Interviewer: The target is the bacterial ribosome maturation factor RimP: MVSENEIHQQINSYLKDENMELYDLNITNFPNISKVEIFIYSDAEVNLDTTSRLNKQLSRVIEEFGYEKGSYDMIVSSPGIERKLKTLRHYELSIGELIKIKLSNPIDDTYTFEGTLISVSDKSLHLKTVEGEFDINISEIKNAKVEFKQFKEKIKG

The starting design is a 68-residue minibinder: QRLDAEEFKKREIMKGFTFIKRDGDILIFERDDLIFYAYLNKDGVITFIVHNLDTNSYFVFDLPDRNQ

Co-folded model of the target and the binder:
Amino acid sequence: MVSENEIHQQINSYLKDENMELYDLNITNFPNISKVEIFIYSDAEVNLDTTSRLNKQLSRVIEEFGYEKGSYDMIVSSPGIERKLKTLRHYELSIGELIKIKLSNPIDDTYTFEGTLISVSDKSLHLKTVEGEFDINISEIKNAKVEFKQFKEKIKG
Amino acid sequence: QRLDAEEFKKREIMKGFTFIKRDGDILIFERDDLIFYAYLNKDGVITFIVHNLDTNSYFVFDLPDRNQ
């Protein structure tokens, strides 16, 4: 099995040619089948011709790394409006969005923060909430996601 | 709330697809080697799932006008 990093690099290289970016890659090897999940990011609307081309080419890339037809299931997804945030790049792509963060260790007994992502540095992010503004160390984040802005506006009333 | 099959069939993205059936909230269409599933998710956004029979793989995406 070649390294997942090499697979990641080749997938991302192909996606860049399509004006897209690899958002996340998960490969899980079970005894009888491998599960390949490819999450892509695109500023442009995805159309059906693009989906067919992407699935065909991405299958070829996976098979070049030794996965045989019938031995893997592949799902390609464009992360929805509530996409998960795990890496520095994910946070960078989400500046200006409403996000929800859960901390591994609380600040003043508070584990969950919800607000607009104002800025991102290599170690921290600046979040504006209804309670105030916070600088949060990325290393202290257990999980985070973008929240749907329209849903939040509806619950204000 | 769920998709109206007759209204959804008229969308440009569905050009060339044949309606197969509704399974609960999910509309199912077919074209050549593609099976297409569409439904409204909990946020009122349309989710599409395209099953490519040639590669036996799936593509999942949302309709991008959810913030209008």
């Amino acid at each position: 099995m070649v390294s997942e990093n090499e697979i990641h690099q080749q997938i991302n290289s192909y996606l860049k040619d399509e004006n897209m970016e690899l958002y996340d890659l998960n490969i899980t090897n079970f005894p009888n089948i491998s599960k390949v999940e490819i999450f892509i990011y695109s500023d442009a609307e995805v159309n059906l011709d693009t989906t067919s081309r992407l699935n065909k080419q991405l299958s070829r890339v996976i098979e070049e790394f030794g996965y045989e037809k019938g031995s893997y299931d592949m799902i390609v997804s464009s992360p929805g409006i509530e996409r998960k945030l795990k890496t520095l790049r994910h946070y960078e792509l989400s500046i200006g969005e409403l996000i929800k963060i859960k901390l591994s260790n609380p600040i003043d007994d508070t584990y969950t923060f919800e607000g607009t992502l104002i800025s991102v540095s290599d170690k921290s992010l600046h979040l504006k909430t209804v309670e105030g503004e916070f600088d949060i160390n990325i290393s202290e984040i257990k999980n985070a996601k973008v929240e749907f802005k329209q849903f939040k506006e509806k619950i204000k009333g | 709330q769920r998709l109206d099959a007759e209204e959804f069939k008229k969308r440009e993205i569905m050009k060339g697809f044949t309606f197969i059936k509704r399974d609960g909230d999910i509309l199912i269409f077919e074209r050549d080697d593609l099976i297409f599933y569409a439904y409204l998710n909990k946020d009122g956004v349309i989710t599409f799932i395209v099953h490519n029979l040639d590669t036996n793989s799936y593509f999942v995406f949302d309709l991008p006008d959810r913030n209008q």

Where do they meet?

Designer: The binder's fifth strand pairs, backbone to backbone, with the target strand running from Met74 to Ser78. Beside it lies a target helix, whose Leu48 is covered by binder Ile13, Phe17, Phe36 and Phe61. All structures and binding changes here are computed, and none is confirmed by measurement.

Interviewer: The first step is Phe59Met, in the binder's fifth strand. What happens?

Designer: It ranks worse than the start, which remains the current lead. Phe59 reaches between the target's helix and strands, against Ile40, Val46, Thr51, Leu54, Asn55 and Val76. Flexible methionine may fill that largely hydrophobic space less well than a ring, though the variant cannot be placed reliably.

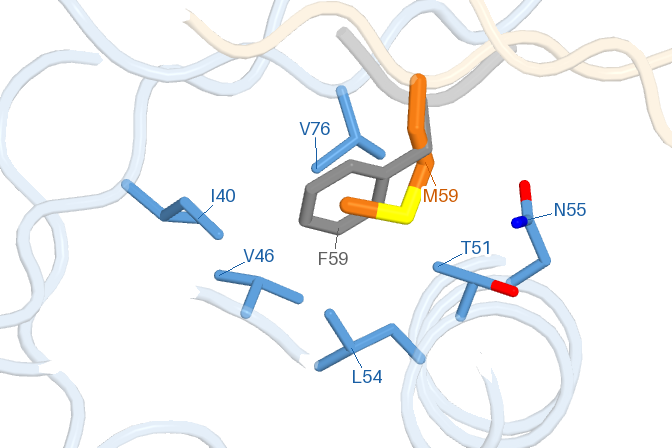
Phe59Met, with the old side chain in gray, the new one in orange, and target Ile40, Val46, Thr51, Leu54, Asn55 and Val76 in blue. Here and below, any dashes link polar atoms that lie close in one sampled model; some don't hold up in repeat predictions, and the text doesn't count them.

Interviewer: What about Asp43Tyr with Asn52Asp?

Designer: The predicted effect is positive, and this becomes the current lead. Binder loop residue Asp43 sits near the like charge of target Glu82, whereas tyrosine hydrogen-bonds to Glu82 and rests against it and Ile81. On the binder's fourth strand, Asp52 turns a marginal contact into a salt bridge with target Lys56. The pose also shifts, bringing binder Asp54 to Lys56 and binder Val45 to target Phe148. Better charge matching probably helps, but neither mutation can be credited alone.

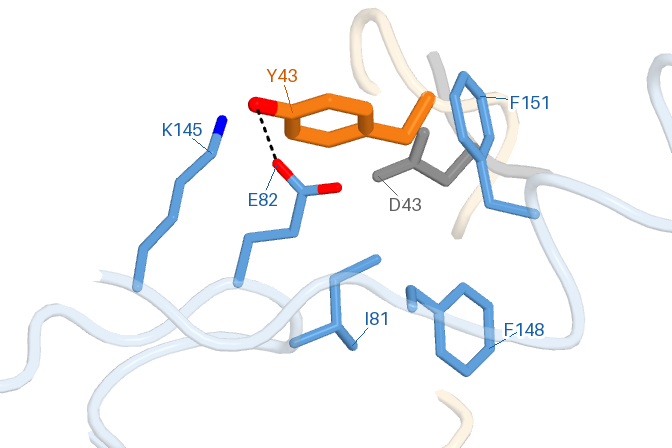
Asp43Tyr beside target Ile81, Glu82, Lys145, Phe148 and Phe151.

Interviewer: And Val45Leu with Arg66Lys?

Designer: The modelled interaction gets stronger, so both are carried forward. Binder Lys66, in a loop, forms a salt bridge with target Glu45, where arginine only skims the surface. Binder Leu45 keeps target Ile81 but loses Phe148, and binder Phe61 regains a contact with target Thr51 lost in the previous step. The new charge pair is a plausible contributor.

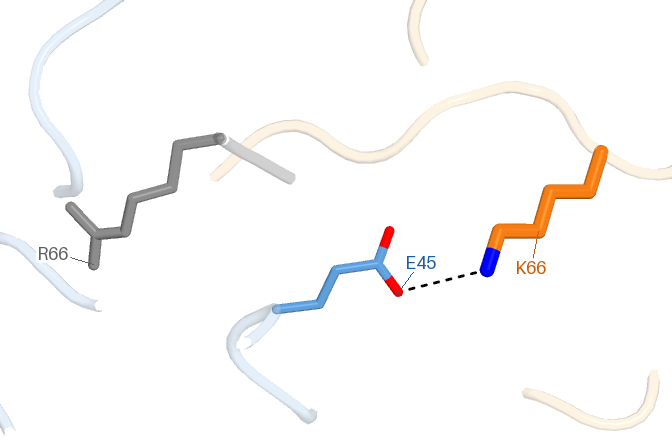
Arg66Lys near target Glu45, with the old binder laid onto the new pose.

Interviewer: How do Tyr43Val and Thr55Asn fare?

Designer: They rank far worse than the current lead. Valine loses the tyrosine's hold on target Ile81, Glu82 and Phe148, presumably for lack of reach. In another binder loop, Thr55 lies against target Lys56 and Ser59, which asparagine only brushes. Binder Tyr58 also loses its backbone hydrogen bond to target Asn55.

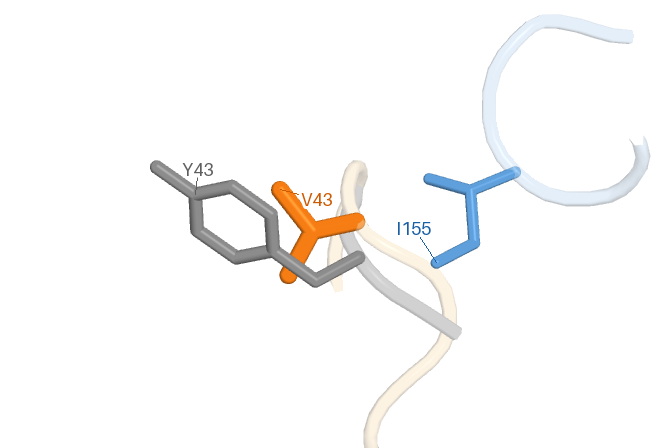
Tyr43Val with target Ile155, the old binder laid onto the new pose.

Interviewer: What comes of Arg31Met with Val50Ala?

Designer: That variant is expected to be a much weaker binder. Neutral methionine on the binder's second strand cannot keep the salt bridge to target Asp49, and alanine on the fourth gives up valine's packing against target Thr51. Other contacts go too, including binder Leu34 with target Ser52, suggesting a looser fit along the helix.

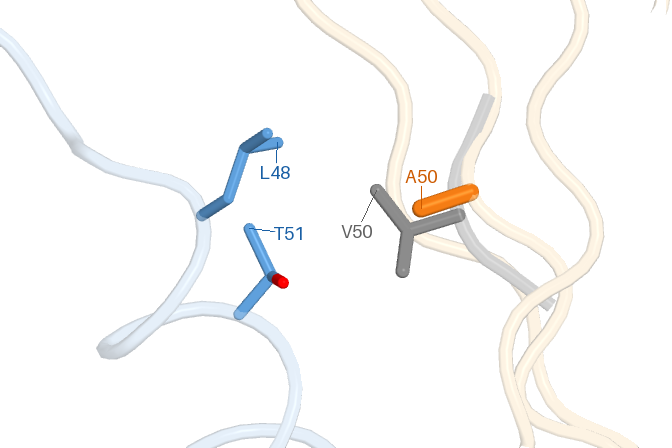
Val50Ala beside target Leu48 and Thr51.

Interviewer: Val60Ile and Leu63Arg both lie in the fifth strand. What do they do?

Designer: The ranking is about the same, and the current lead stays. Ile60 keeps the backbone hydrogen bonds to target Val76 and Ser78 and adds contact with Ile75. Arg63 replaces packing against target Glu45 with a salt bridge. These apparent gains bring no clear predicted advantage, and the contacts don't say why.

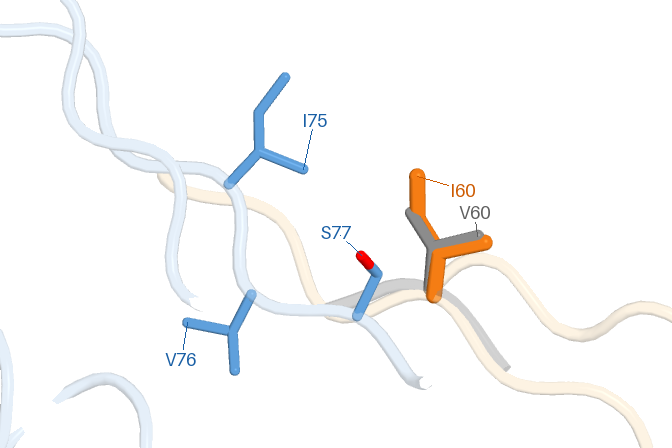
Val60Ile alongside target Ile75, Val76 and Ser77.

Interviewer: And Asp54Tyr alone?

Designer: Its predicted effect is negative. The aspartate in this binder loop forms a salt bridge with target Lys56, while tyrosine hardly meets the lysine. Charge seems to matter more here than added surface.

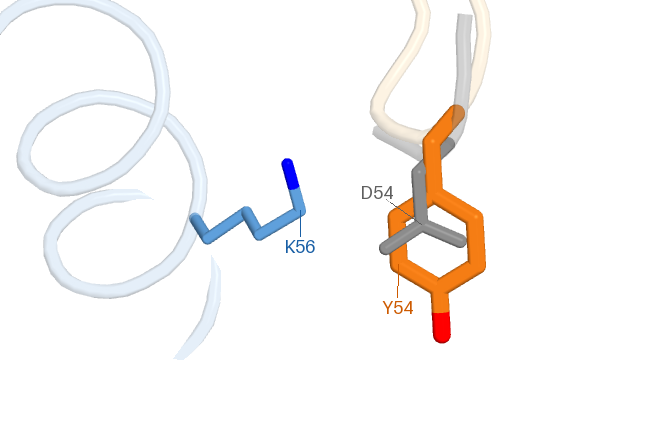
Asp54Tyr near target Lys56.

Interviewer: What about Asp33Thr with Ser57Glu?

Designer: The pair ranks far worse, and its pose is uncertain. Binder Asp33, in a loop, has no lasting contact with the target, but Ser57 on the fifth strand hydrogen-bonds to target Asn55 and touches Met74. A longer, charged glutamate may not fit there, although an effect of Thr33 on the fold is also possible.

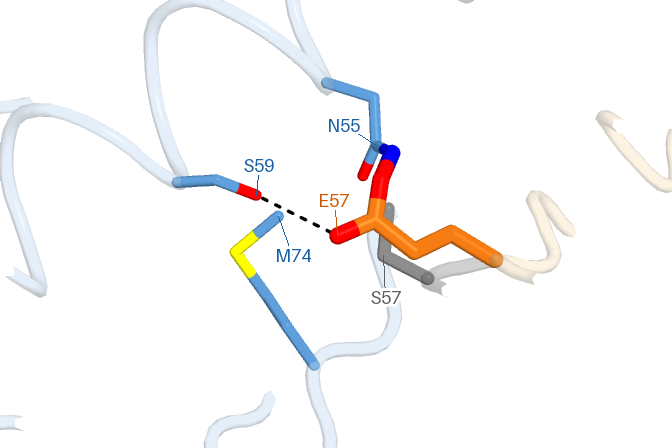
Ser57Glu with target Asn55, Ser59 and Met74.

Interviewer: Phe61Tyr adds a hydroxyl. What is the result?

Designer: The modelled interaction gets weaker. Binder Phe61 lies against target Val46, Leu48 and Thr51, and in this model tyrosine keeps only Thr51. The mostly nonpolar patch probably offers little to compensate a hydroxyl for leaving water.

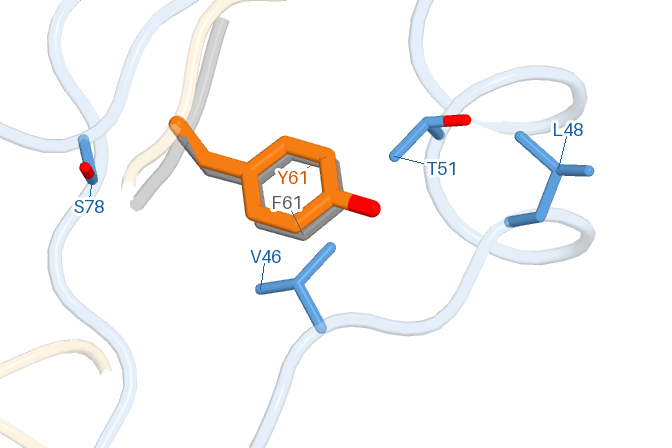
Phe61Tyr among target Val46, Leu48, Thr51 and Ser78.

Interviewer: And Phe36Val, in the third strand?

Designer: It ranks far better and becomes the current lead. Both side chains touch target Leu48, but with valine in place, binder Met14 reaches that leucine too. One reading is that the ring crowds this hydrophobic cluster, while compact, strand-favoring valine keeps the contact and lets its neighbors settle around Leu48.

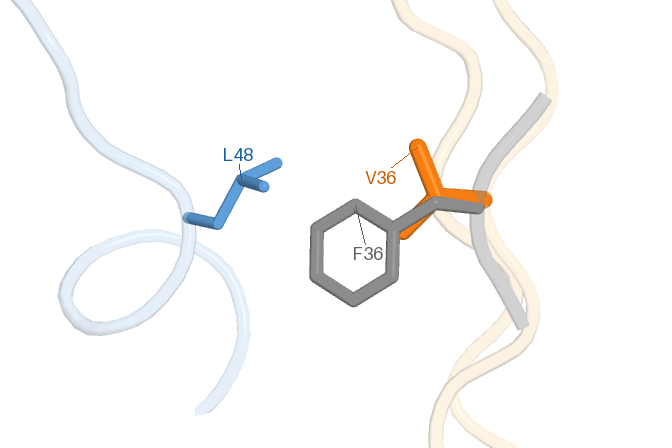
Phe36Val beside target Leu48.

Interviewer: What follows from Val36Leu with Leu63Asp?

Designer: The predicted effect is strongly negative. Leu36 still touches target Leu48, but binder Met14 no longer does, consistent with renewed crowding. Asp63 loses the contact with target Glu45, whose like charge may repel it. Either mutation could account for the drop.

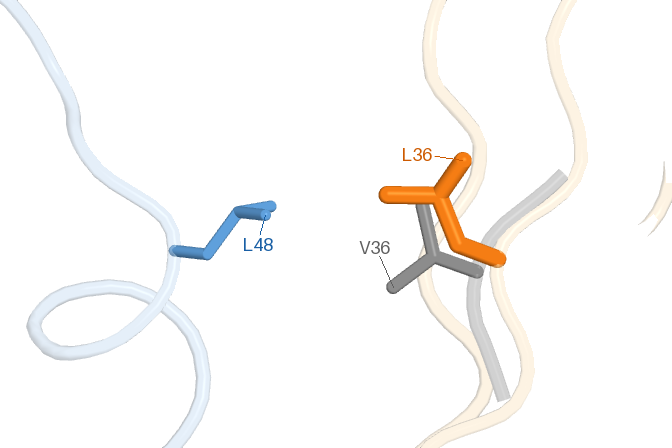
Val36Leu next to target Leu48.

Interviewer: How about Arg31Pro with Leu63Pro?

Designer: This is expected to be a far weaker binder, with no dependable pose. The mutations remove the side chains that pair with target Asp49 and rest on target Glu45. Both sit in binder strands, which proline may distort because it restricts the backbone and lacks an amide hydrogen.

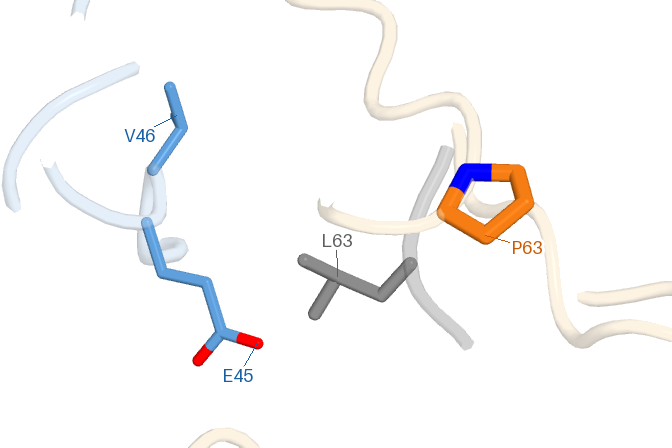
Leu63Pro near target Glu45 and Val46, with the variant laid onto the earlier design's pose.

Interviewer: And Asp54Trp with Tyr58Trp?

Designer: They rank worse. Binder Trp58 preserves the tyrosine's backbone hydrogen bonds and its packing against target Ile75. Trp54, however, gives up the salt bridge to target Lys56. That echoes Asp54Tyr and makes the lost charge the likelier cause.

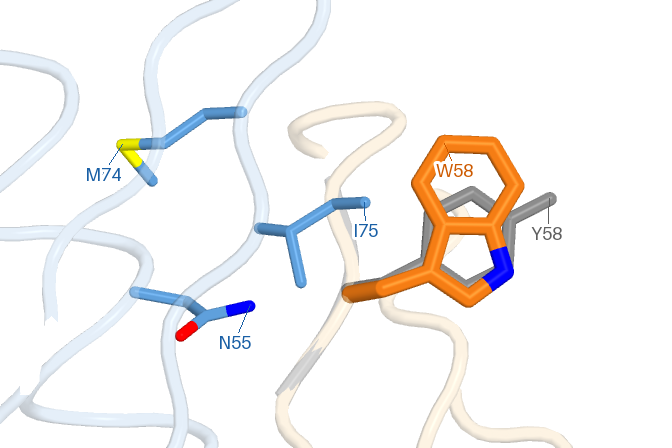
Tyr58Trp with target Asn55, Met74 and Ile75.

Interviewer: What do Val36Ala and Leu45Arg do together?

Designer: The modelled interaction gets much weaker. Binder Ala36 and Met14 both lose target Leu48, so alanine may be too small. Binder Arg45 touches target Ile81 and Phe148, and some packing appears elsewhere, but binder Asp52 loses its salt bridge to target Lys56. The two mutations' shares cannot be separated.

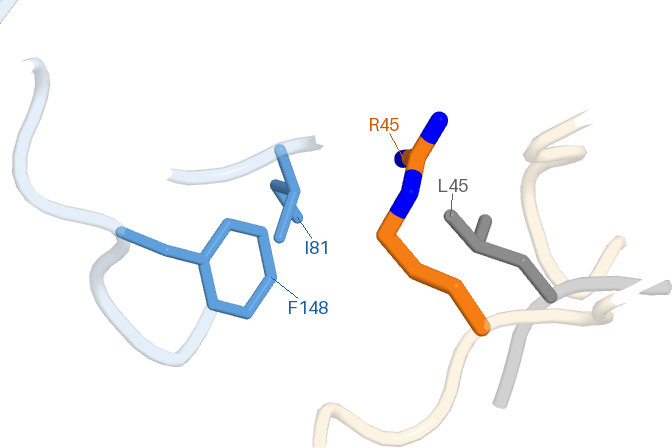
Leu45Arg beside target Ile81 and Phe148.

Interviewer: What if Ile13Phe accompanies Phe61Tyr?

Designer: The predicted effect is negative. Binder loop residue Ile13 sits against target Leu48, whereas phenylalanine only grazes it, and binder Met14 loses its contact there. Extra bulk may disturb the cluster. Tyr61 keeps the phenylalanine's partners this time, so any cost of its hydroxyl is not visible in the contacts.

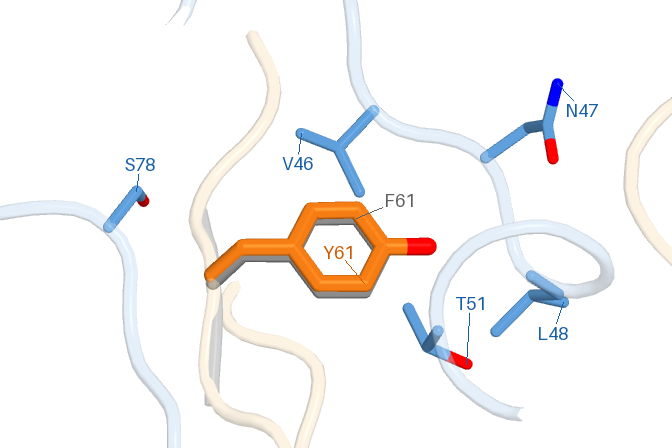
Phe61Tyr with target Val46, Asn47, Leu48, Thr51 and Ser78.

Interviewer: How does Phe59Trp with Asp62Gln compare?

Designer: It ranks far worse than the current lead. Trp59 loses target Val46 and Asn55, and binder Tyr58 loses its backbone hydrogen bond to that asparagine, suggesting that the larger ring strains the fit. Binder Asp52 does gain a hydrogen bond to target Ser52. Binder position 62 has little contact with either side chain.

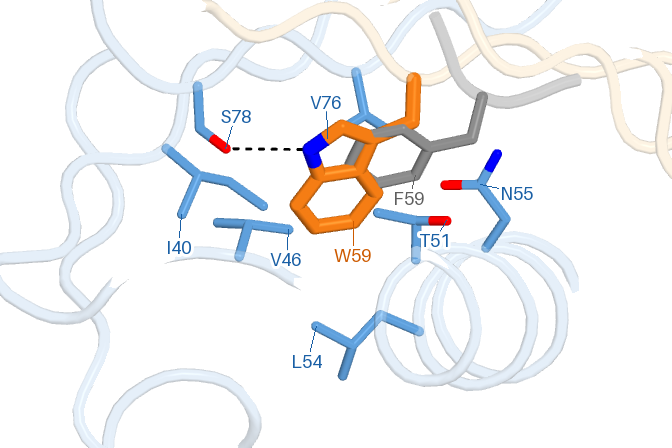
Phe59Trp among target Ile40, Val46, Thr51, Leu54, Asn55, Val76 and Ser78.

Interviewer: And Phe48Val with Lys66Ile?

Designer: A much weaker binder is expected. Ile66 cannot form the salt bridge to target Glu45. Binder Phe48, on the fourth strand, scarcely reaches target Leu48, yet in this variant binder Met14 and Val36 both lose that leucine. The ring may support them from within the fold, though this step does not isolate it.

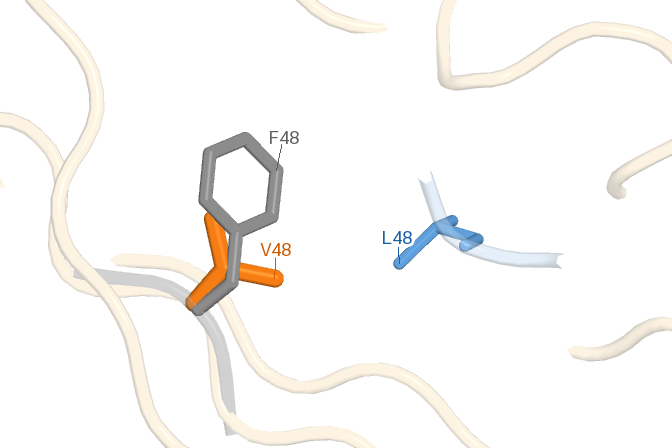
Binder Phe48Val near target Leu48.

Interviewer: What about Tyr43Asn with Phe59Leu?

Designer: The predicted effect is strongly negative, and the model cannot settle on a pose. The binder loses the ring that lies against target Ile81, Glu82 and Phe148, along with the one between the target's helix and strands. The smaller replacements presumably cover those surfaces poorly.

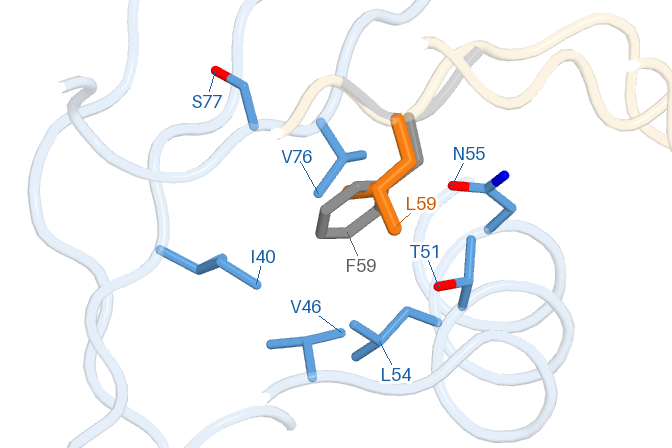
Phe59Leu among target Ile40, Val46, Thr51, Leu54, Asn55, Val76 and Ser77.

Interviewer: Which design is best overall?

Designer: The one carrying Phe36Val, Asp43Tyr, Val45Leu, Asn52Asp and Arg66Lys. It ranks far better than the start, and its interface is predicted with confidence. Its sequence is: QRLDAEEFKKREIMKGFTFIKRDGDILIFERDDLIVYAYLNKYGLITFIVHDLDTNSYFVFDLPDKNQ

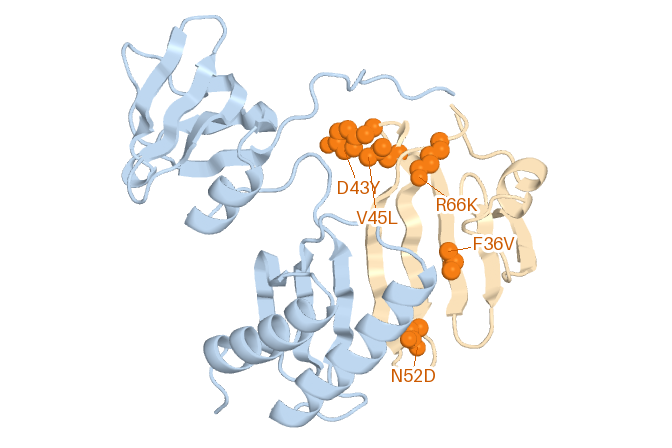
The whole final complex, with the target pale blue, the binder pale orange and side chains that differ from the start as orange spheres.

Interviewer: What does this target want from a binder?

Designer: The predictions favor a strand that pairs with target Met74 to Ser78 through the backbone of binder positions 58 and 60, with phenylalanines at 59 and 61 and probably a small polar residue at 57. Around target Leu48 they favor a closely fitted hydrophobic cluster, including binder Ile13, Met14, Phe17 and a compact valine at 36, perhaps supported by Phe48.

Around that core, they favor complementary charges: binder Arg31 for target Asp49, binder Asp52 and Asp54 for target Lys56, and binder Lys66 for target Glu45. Binder Tyr43 supplies both a ring and a hydrogen bond at target Glu82.

They argue against replacing Phe59, adding a hydroxyl at 61 or trading the charge at 54 for a ring. With less certainty, because those mutations come in pairs, they also disfavor alanine or leucine at 36, small residues at 43 and prolines in the binder's strands.